A tyrosine flanked by phenylalanines marks the largely helical site studied here, on a HEPN domain-containing protein from unclassified Anaerolineae. The ligand was an 89-residue helical minibinder. All structures and binding effects described here were computed, and none was measured.

Target sequence: MINIEKHVAYWRDTATKDLQFAERLINRDQEIAYGLFFVHLSLEKAIKAHVCKQTKQIPPRIHNLLALAKLGEVGLSQEQRDYCTKMNLYNIEGRYPDMYFPQPSLEKAQEYLATAKEMITWLLNQL

Starting binder sequence: MLTEEEKKELEKKEAELEAEIKAKIKEAFEKYAKGGSIFGLLEAIRVATDIIDEALEDPEFDNLDGLEDMLDDAKEEFLEKAVKIRKKQ

Predicted complex (target, then binder):
């Protein structure tokens, strides 16, 4: 009953917007942990597009990238799984008011951002 | 084929649903970001994202642009506050 193509487009487009926002935070403003929150959010949305397409249903409220990738039957390499495990640390749900995020160097955050760009491109091209 | 009256009733239902979802998003920001903390604003963004995602379950709901505009405004407000805190350090 849901419009799969419309919902997949929603997830794709908002993932792209959040990645652009994350890039501004990391590269322009050097707000590393906050930017990585949006990197995680962008990855989550890109994978939710696959979940929606695969299951023909709205993705569940799950923020773990590996769990979502399993539901969407996204065949992640071990390197991609290791990367998603690291990025799961930047999901903010329930981490208020104290900050619990790791604070990597700017150089490391830029590596995470570059990896996210590659992975999101790979994810979205398969839709 | 829908009659003109049926089309008007469907539009009314869509507007009521949109208003309900917008109210939930606004309530999330009042709850989590009211104190002006950066992490409260991020939590509100997380919660608002989940609310919008769940609204997609209603196949009759079609007005995502207005909801995304609210979220875009919140993200820009977050950026402004984050820059202020960095300048203080």
């Amino acid at each position: 009953m849901i419009n799969i193509e419309k919902h997949v487009a929603y997830w794709r487009d908002t993932a792209t917007k959040d990645l652009q926002f994350a890039e501004r935070l990391i590269n322009r403003d050097q707000e590393i942990a906050y930017g990585l929150f949006f990197v995680h959010l962008s990855l989550e949305k890109a994978i939710k597009a696959h979940v929606c397409k695969q299951t023909k249903q709205i993705p569940p409220r799950i923020h773990n990238l590996l769990a979502l990738a399993k539901l969407g039957e996204v065949g992640l390499s071990q390197e991609q799984r290791d990367y998603c495990t690291k990025m799961n640390l930047y999901n903010i749900e329930g981490r208020y008011p104290d900050m619990y995020f790791p604070q990597p160097s700017l150089e490391k955050a830029q590596e995470y951002l570059a990896t996210a760009k590659e992975m999101i491109t790979w994810l979205l091209n398969q839709l | 084929m829908l009659t003109e009256e049926e089309k008007k009733e469907l539009e009314k239902k869509e507007a009521e649903l949109e208003a309900e979802i917008k109210a939930k998003i606004k309530e999330a920001f009042e709850k989590y970001a009211k104190g002006g903390s950066i992490f409260g604003l991020l939590e509100a963004i997380r919660v608002a994202t989940d609310i919008i995602d769940e609204a997609l379950e209603d196949p009759e709901f079609d007005n995502l642009d207005g909801l995304e505009d609210m979220l875009d405004d919140a993200k820009e407000e977050f950026l402004e506050k984050a820059v202020k805190i960095r300048k203080k350090q």

The binder's second and third helices lay across aromatic target residues, including Tyr10, Phe21, Tyr34, Phe37 and Phe38. Each step mutated the incumbent, the best binder up to that point, and was compared with it.

Step 1, Y32W+R46E+D62N, ranked far worse. In helix 2, Arg46 had formed a salt bridge with target Glu44 and lain against His63, Ile92 and Glu93. Glutamate kept contact only with His63, plausibly because an acid suited these acidic surroundings poorly. Loop residue 62 traded its salt bridge to target Lys6 for a backbone hydrogen bond, while position 32 stayed off the interface.

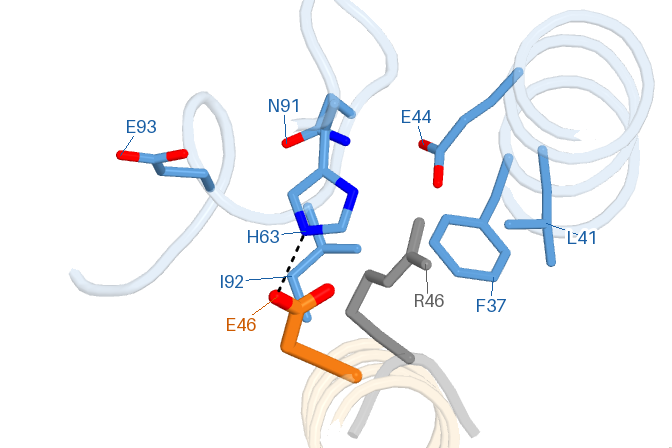
R46E (old side chain gray, new orange) is shown with target residues in blue, including Glu44, His63, Ile92 and Glu93. Only one of the repeated predictions is pictured each time, with dashes for its possible hydrogen bonds; a bond that most other predictions lack is treated as absent in the text.

In step 2, K75I decreased predicted affinity. Isoleucine preserved this helix 3 position's contacts with target Phe21 and Phe38 but could not replace the lysine's salt bridge to Asp18. This suggested that the position needed a positive tip as well as a nonpolar stem.

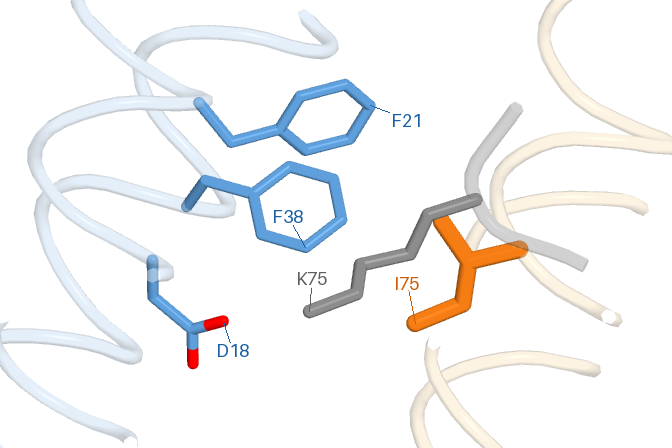
K75I is shown with target Asp18, Phe21 and Phe38.

L42T+L64K+R86F, in step 3, was computed to be strongly unfavorable. Leu42 in helix 2 had nestled among target Tyr34, Phe37, Phe38 and Ile92, and the smaller, polar threonine reached only Phe37 and Ile92. In helix 3, Phe86 met target Tyr34 but gave up the arginine's bonds to Glu31 and the Asp29 backbone. Lys64 gained a salt bridge to target Asp13, evidently too little to compensate.

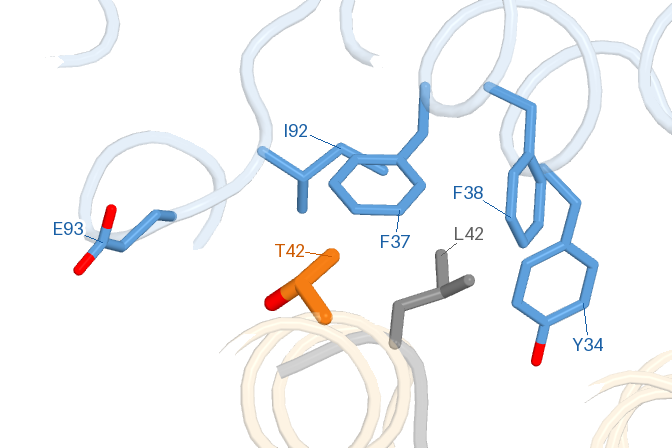
L42T appears among target Tyr34, Phe37, Phe38 and Ile92.

Step 4 introduced D62Q+F78Y and ranked lower. Phe78 in helix 3 had rested against target Phe21, Leu25, Tyr34 and Phe38, whereas tyrosine held no stable contact, perhaps because its hydroxyl fitted that nonpolar patch badly. Gln62 also lost the salt bridge to target Lys6, so either mutation could have been responsible.

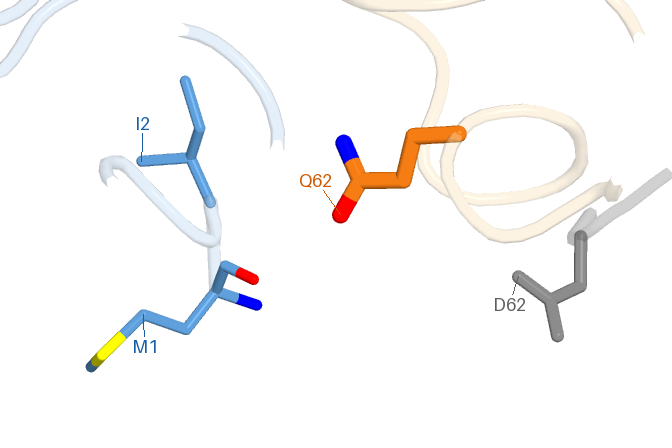
D62Q is shown near target Met1 and Ile2, with the old binder superposed on the new pose.

With L42I+D72Y+R86Y in step 5, predicted affinity fell sharply. The binder could not be placed reliably, leaving no new contacts to interpret. The mutations had changed the leucine within the target's aromatic cluster and removed the helix 3 charges that paired with target Lys17 and Glu31.

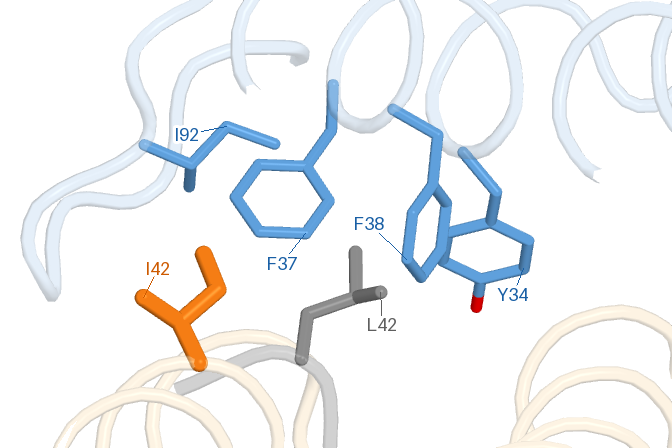
L42I is drawn with target Tyr34, Phe37, Phe38 and Ile92.

Step 6, D50S, was expected to enhance affinity and became the incumbent. Asp50 in helix 2 had bonded to target Arg61 and His63 but sat close to the like-charged Glu44, while serine simply rested against Arg61. Relief of that repulsion may have outweighed the lost bonds. Binder Arg46 also shifted, leaving target Glu44 and hydrogen-bonding to Asn91.

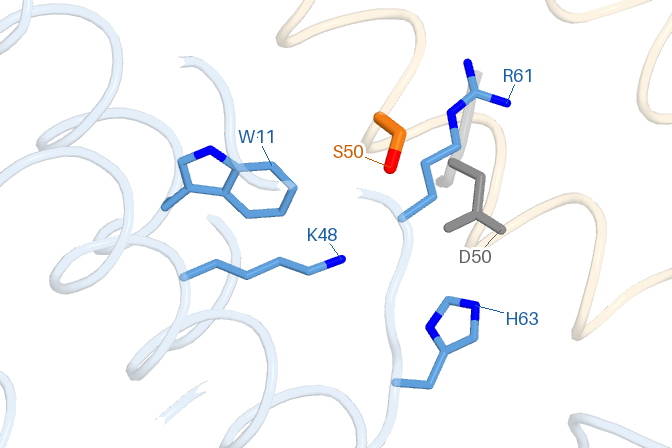
D50S is shown with target Trp11, Lys48, Arg61 and His63.

I51Y ranked worse in step 7. Isoleucine at this helix 2 position had only grazed target Arg61, and tyrosine made firmer contact with it. Elsewhere, binder contacts with target His7, Ile58 and Tyr96 disappeared as others formed, so the contacts offered no clear explanation.

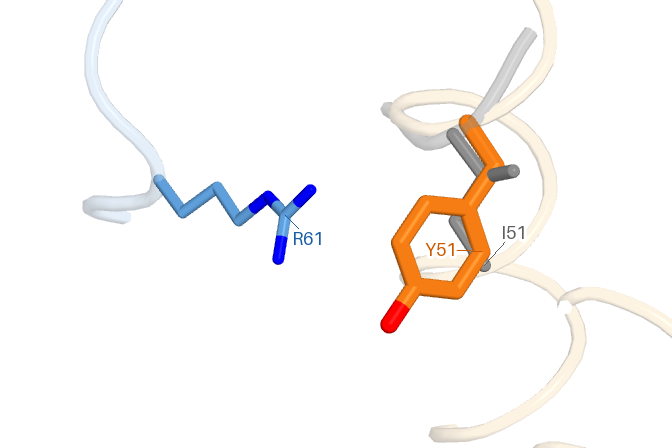
I51Y appears beside target Arg61.

In step 8, F39Y+K75R increased predicted affinity, and both mutations were carried forward. Arg75 kept the salt bridge to target Asp18 and the contact with Phe21, and also lay along Lys17, despite approaching the positive Lys45. In helix 2, Phe39 had touched target Tyr34, Tyr96 and Phe101, whereas tyrosine only brushed Pro97, Met99 and Tyr100. The whole binder shifted, and neither mutation could be credited separately.

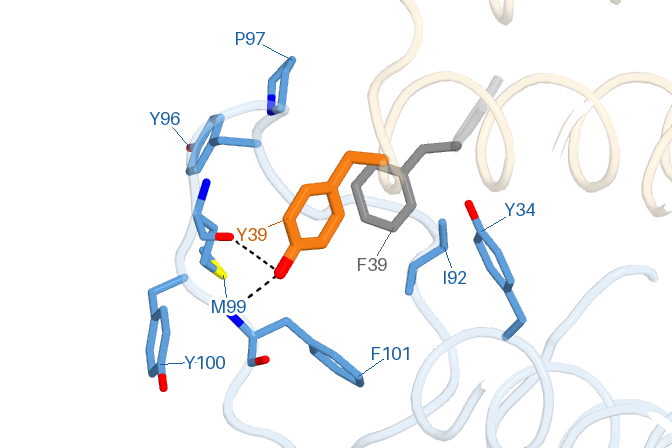
F39Y is shown with target Tyr34, Tyr96, Pro97, Met99, Tyr100 and Phe101.

Y39H+F78Y was computed to be unfavorable in step 9. His39 and Tyr78 formed hydrogen bonds with target Glu31 and Asp29, respectively, but the binder moved. Position 78 left target Tyr34 and Phe38, and binder Leu42 left Phe37. The new polar bonds apparently did not repay this disturbance of the aromatic cluster.

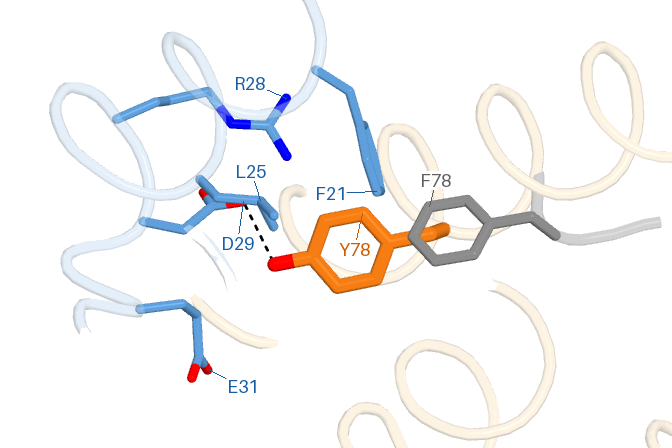
F78Y is shown with target Phe21, Leu25 and Asp29, with the old binder superposed on the new pose.

Step 10, E20K+I38P+E43K, ranked higher and supplied the new incumbent. Pro38, near the start of helix 2 where proline is readily accommodated, retained the contact with target Tyr34. Lys43, like the glutamate before it, scarcely reached target Ile92, and position 20 in helix 1 stayed off the interface. Binder Arg46 regained its salt bridge to target Glu44 and met Phe37. Replacing acids with lysines may have suited the nearby target acids, but the direct contacts explained little.

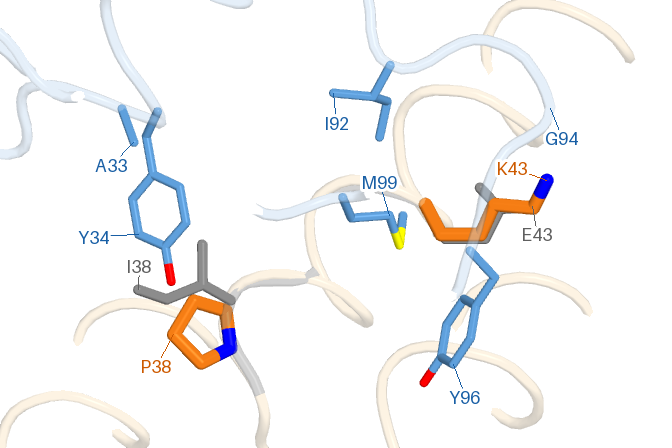
I38P and E43K are drawn with target residues including Tyr34 and Ile92.

K43F+I45Y+R86K left predicted affinity essentially unchanged in step 11 and was not kept. Phe43 settled against target Ile92, and Tyr45 added Leu41 to the isoleucine's contacts with target Phe37 and Phe38. Lys86 exchanged the salt bridge to target Glu31 for a hydrogen bond to the Asp29 backbone. The extra bulk on helix 2 was accommodated, although gains and losses may have canceled.

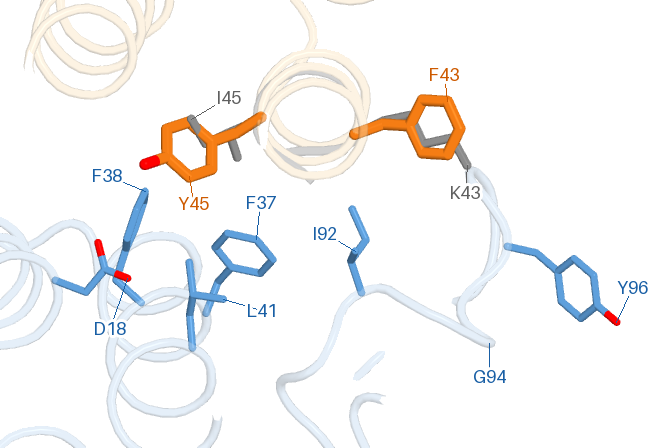
I45Y and K43F appear with target Phe37, Phe38, Leu41 and Ile92.

In step 12, E57D ranked about level with the incumbent, which stood. At the end of helix 2, the shorter acid kept the salt bridge to target Arg61 but no longer reached Ile58, suggesting that this nonpolar contact mattered little.

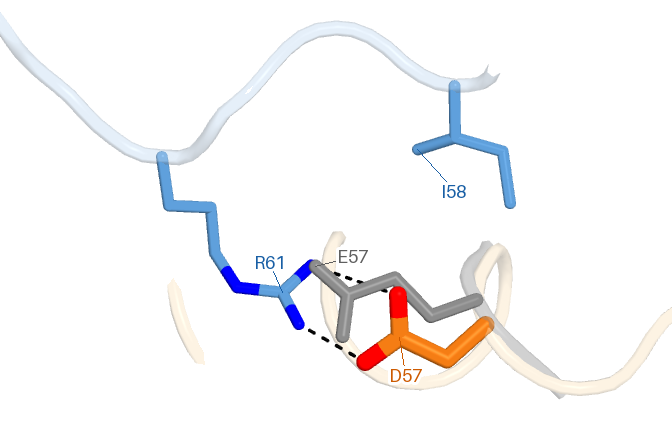
E57D is shown with target Ile58 and Arg61.

Step 13, R46S+E57I+L71Q, was computed to be neutral and was set aside. Ser46 lost the salt bridge to target Glu44 but stayed against Phe37 and hydrogen-bonded to Glu93. Ile57 kept target Ile58 while losing Arg61, and Gln71 in helix 3 replaced nonpolar contacts with target Tyr10 and Thr14 by a hydrogen bond to Tyr10. Neither salt bridge seemed indispensable in this combination.

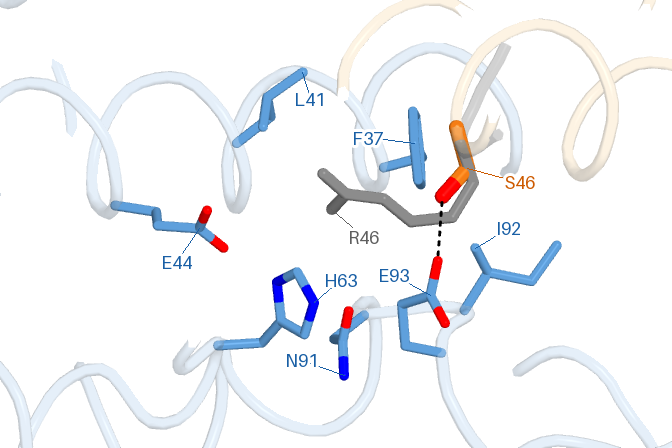
R46S is drawn with target residues including Phe37, Glu44, Ile92 and Glu93.

I52V, in step 14, was not expected to alter affinity appreciably, and the incumbent remained. Both side chains at this helix 2 position only skimmed target Tyr10, so removing a methyl group probably cost little.

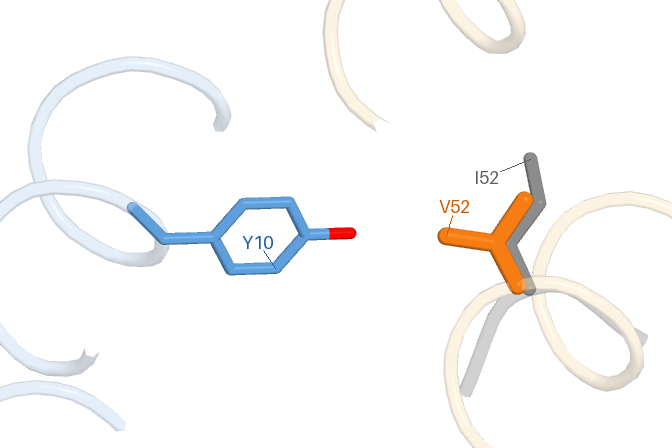
I52V appears beside target Tyr10.

Step 15, E68V, ranked much the same and was not adopted. In helix 3, valine removed an acid close to target Asp13, kept the contact with Tyr10 and exchanged Thr14 for Lys17. Any repulsion relieved was presumably weak or offset.

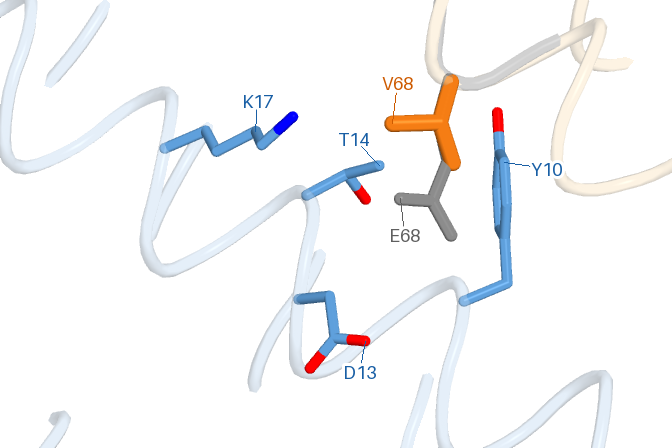
E68V is shown with target Tyr10, Asp13, Thr14 and Lys17.

In step 16, K43Y+F78W+L79K was expected to reduce affinity greatly. The larger Trp78 reached target Leu25 but lost Phe38, and Lys79 abandoned the leucine's contact with target Phe21. Binder Ala82 also separated from target Tyr34, while position 43 remained marginal. Poorer seating of helix 3 on the aromatic patch was the likely cause.

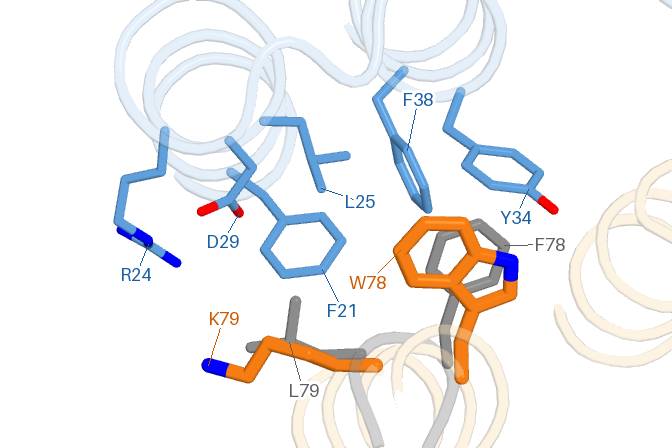
F78W and L79K are drawn with target Phe21, Leu25, Tyr34 and Phe38.

The best design overall was that of step 10, carrying E20K+I38P+F39Y+E43K+D50S+K75R. It ranked far better than the starting binder, and its interface was predicted with confidence.

Final binder sequence: MLTEEEKKELEKKEAELEAKIKAKIKEAFEKYAKGGSPYGLLKAIRVATSIIDEALEDPEFDNLDGLEDMLDDAREEFLEKAVKIRKKQ

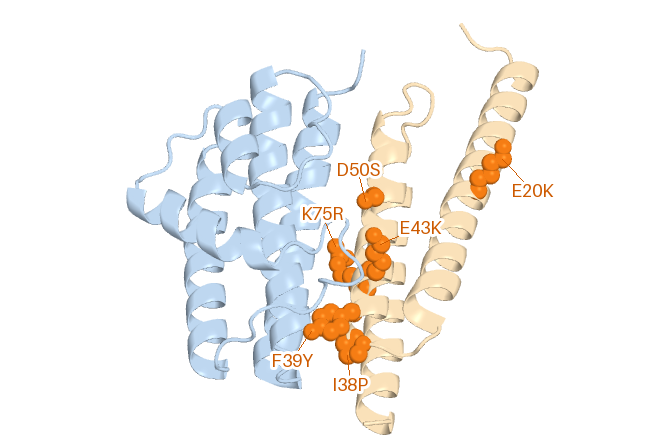
The final complex is shown with the target in pale blue, the binder in pale orange and the side chains that differ from the start as orange spheres.

Overall, the predictions favored a nonpolar core of binder Leu42, Ile45, Phe78 and Leu79 against target Phe21, Tyr34, Phe37 and Phe38, with Pro38 and Ala82 also meeting Tyr34. Binder Leu56, Leu64 and Leu71 covered a second patch around target Tyr10. Among polar positions, they favored a long, positive side chain at binder 75 to pair with target Asp18, and a small, neutral one at 50. The binder's Asp72 and Arg86 supplied further charge pairs with target Lys17 and Glu31, while positions 52, 57 and 68 tolerated substitution.

The clearest changes to avoid were isoleucine at 75 and tyrosine at 51, each computed to be unfavorable alone. Designs also ranked lower with threonine or isoleucine at 42, tyrosine or tryptophan at 78, lysine at 79, glutamate at 46, an amide at 62 or an aromatic residue at 86, although these were tested only in combination.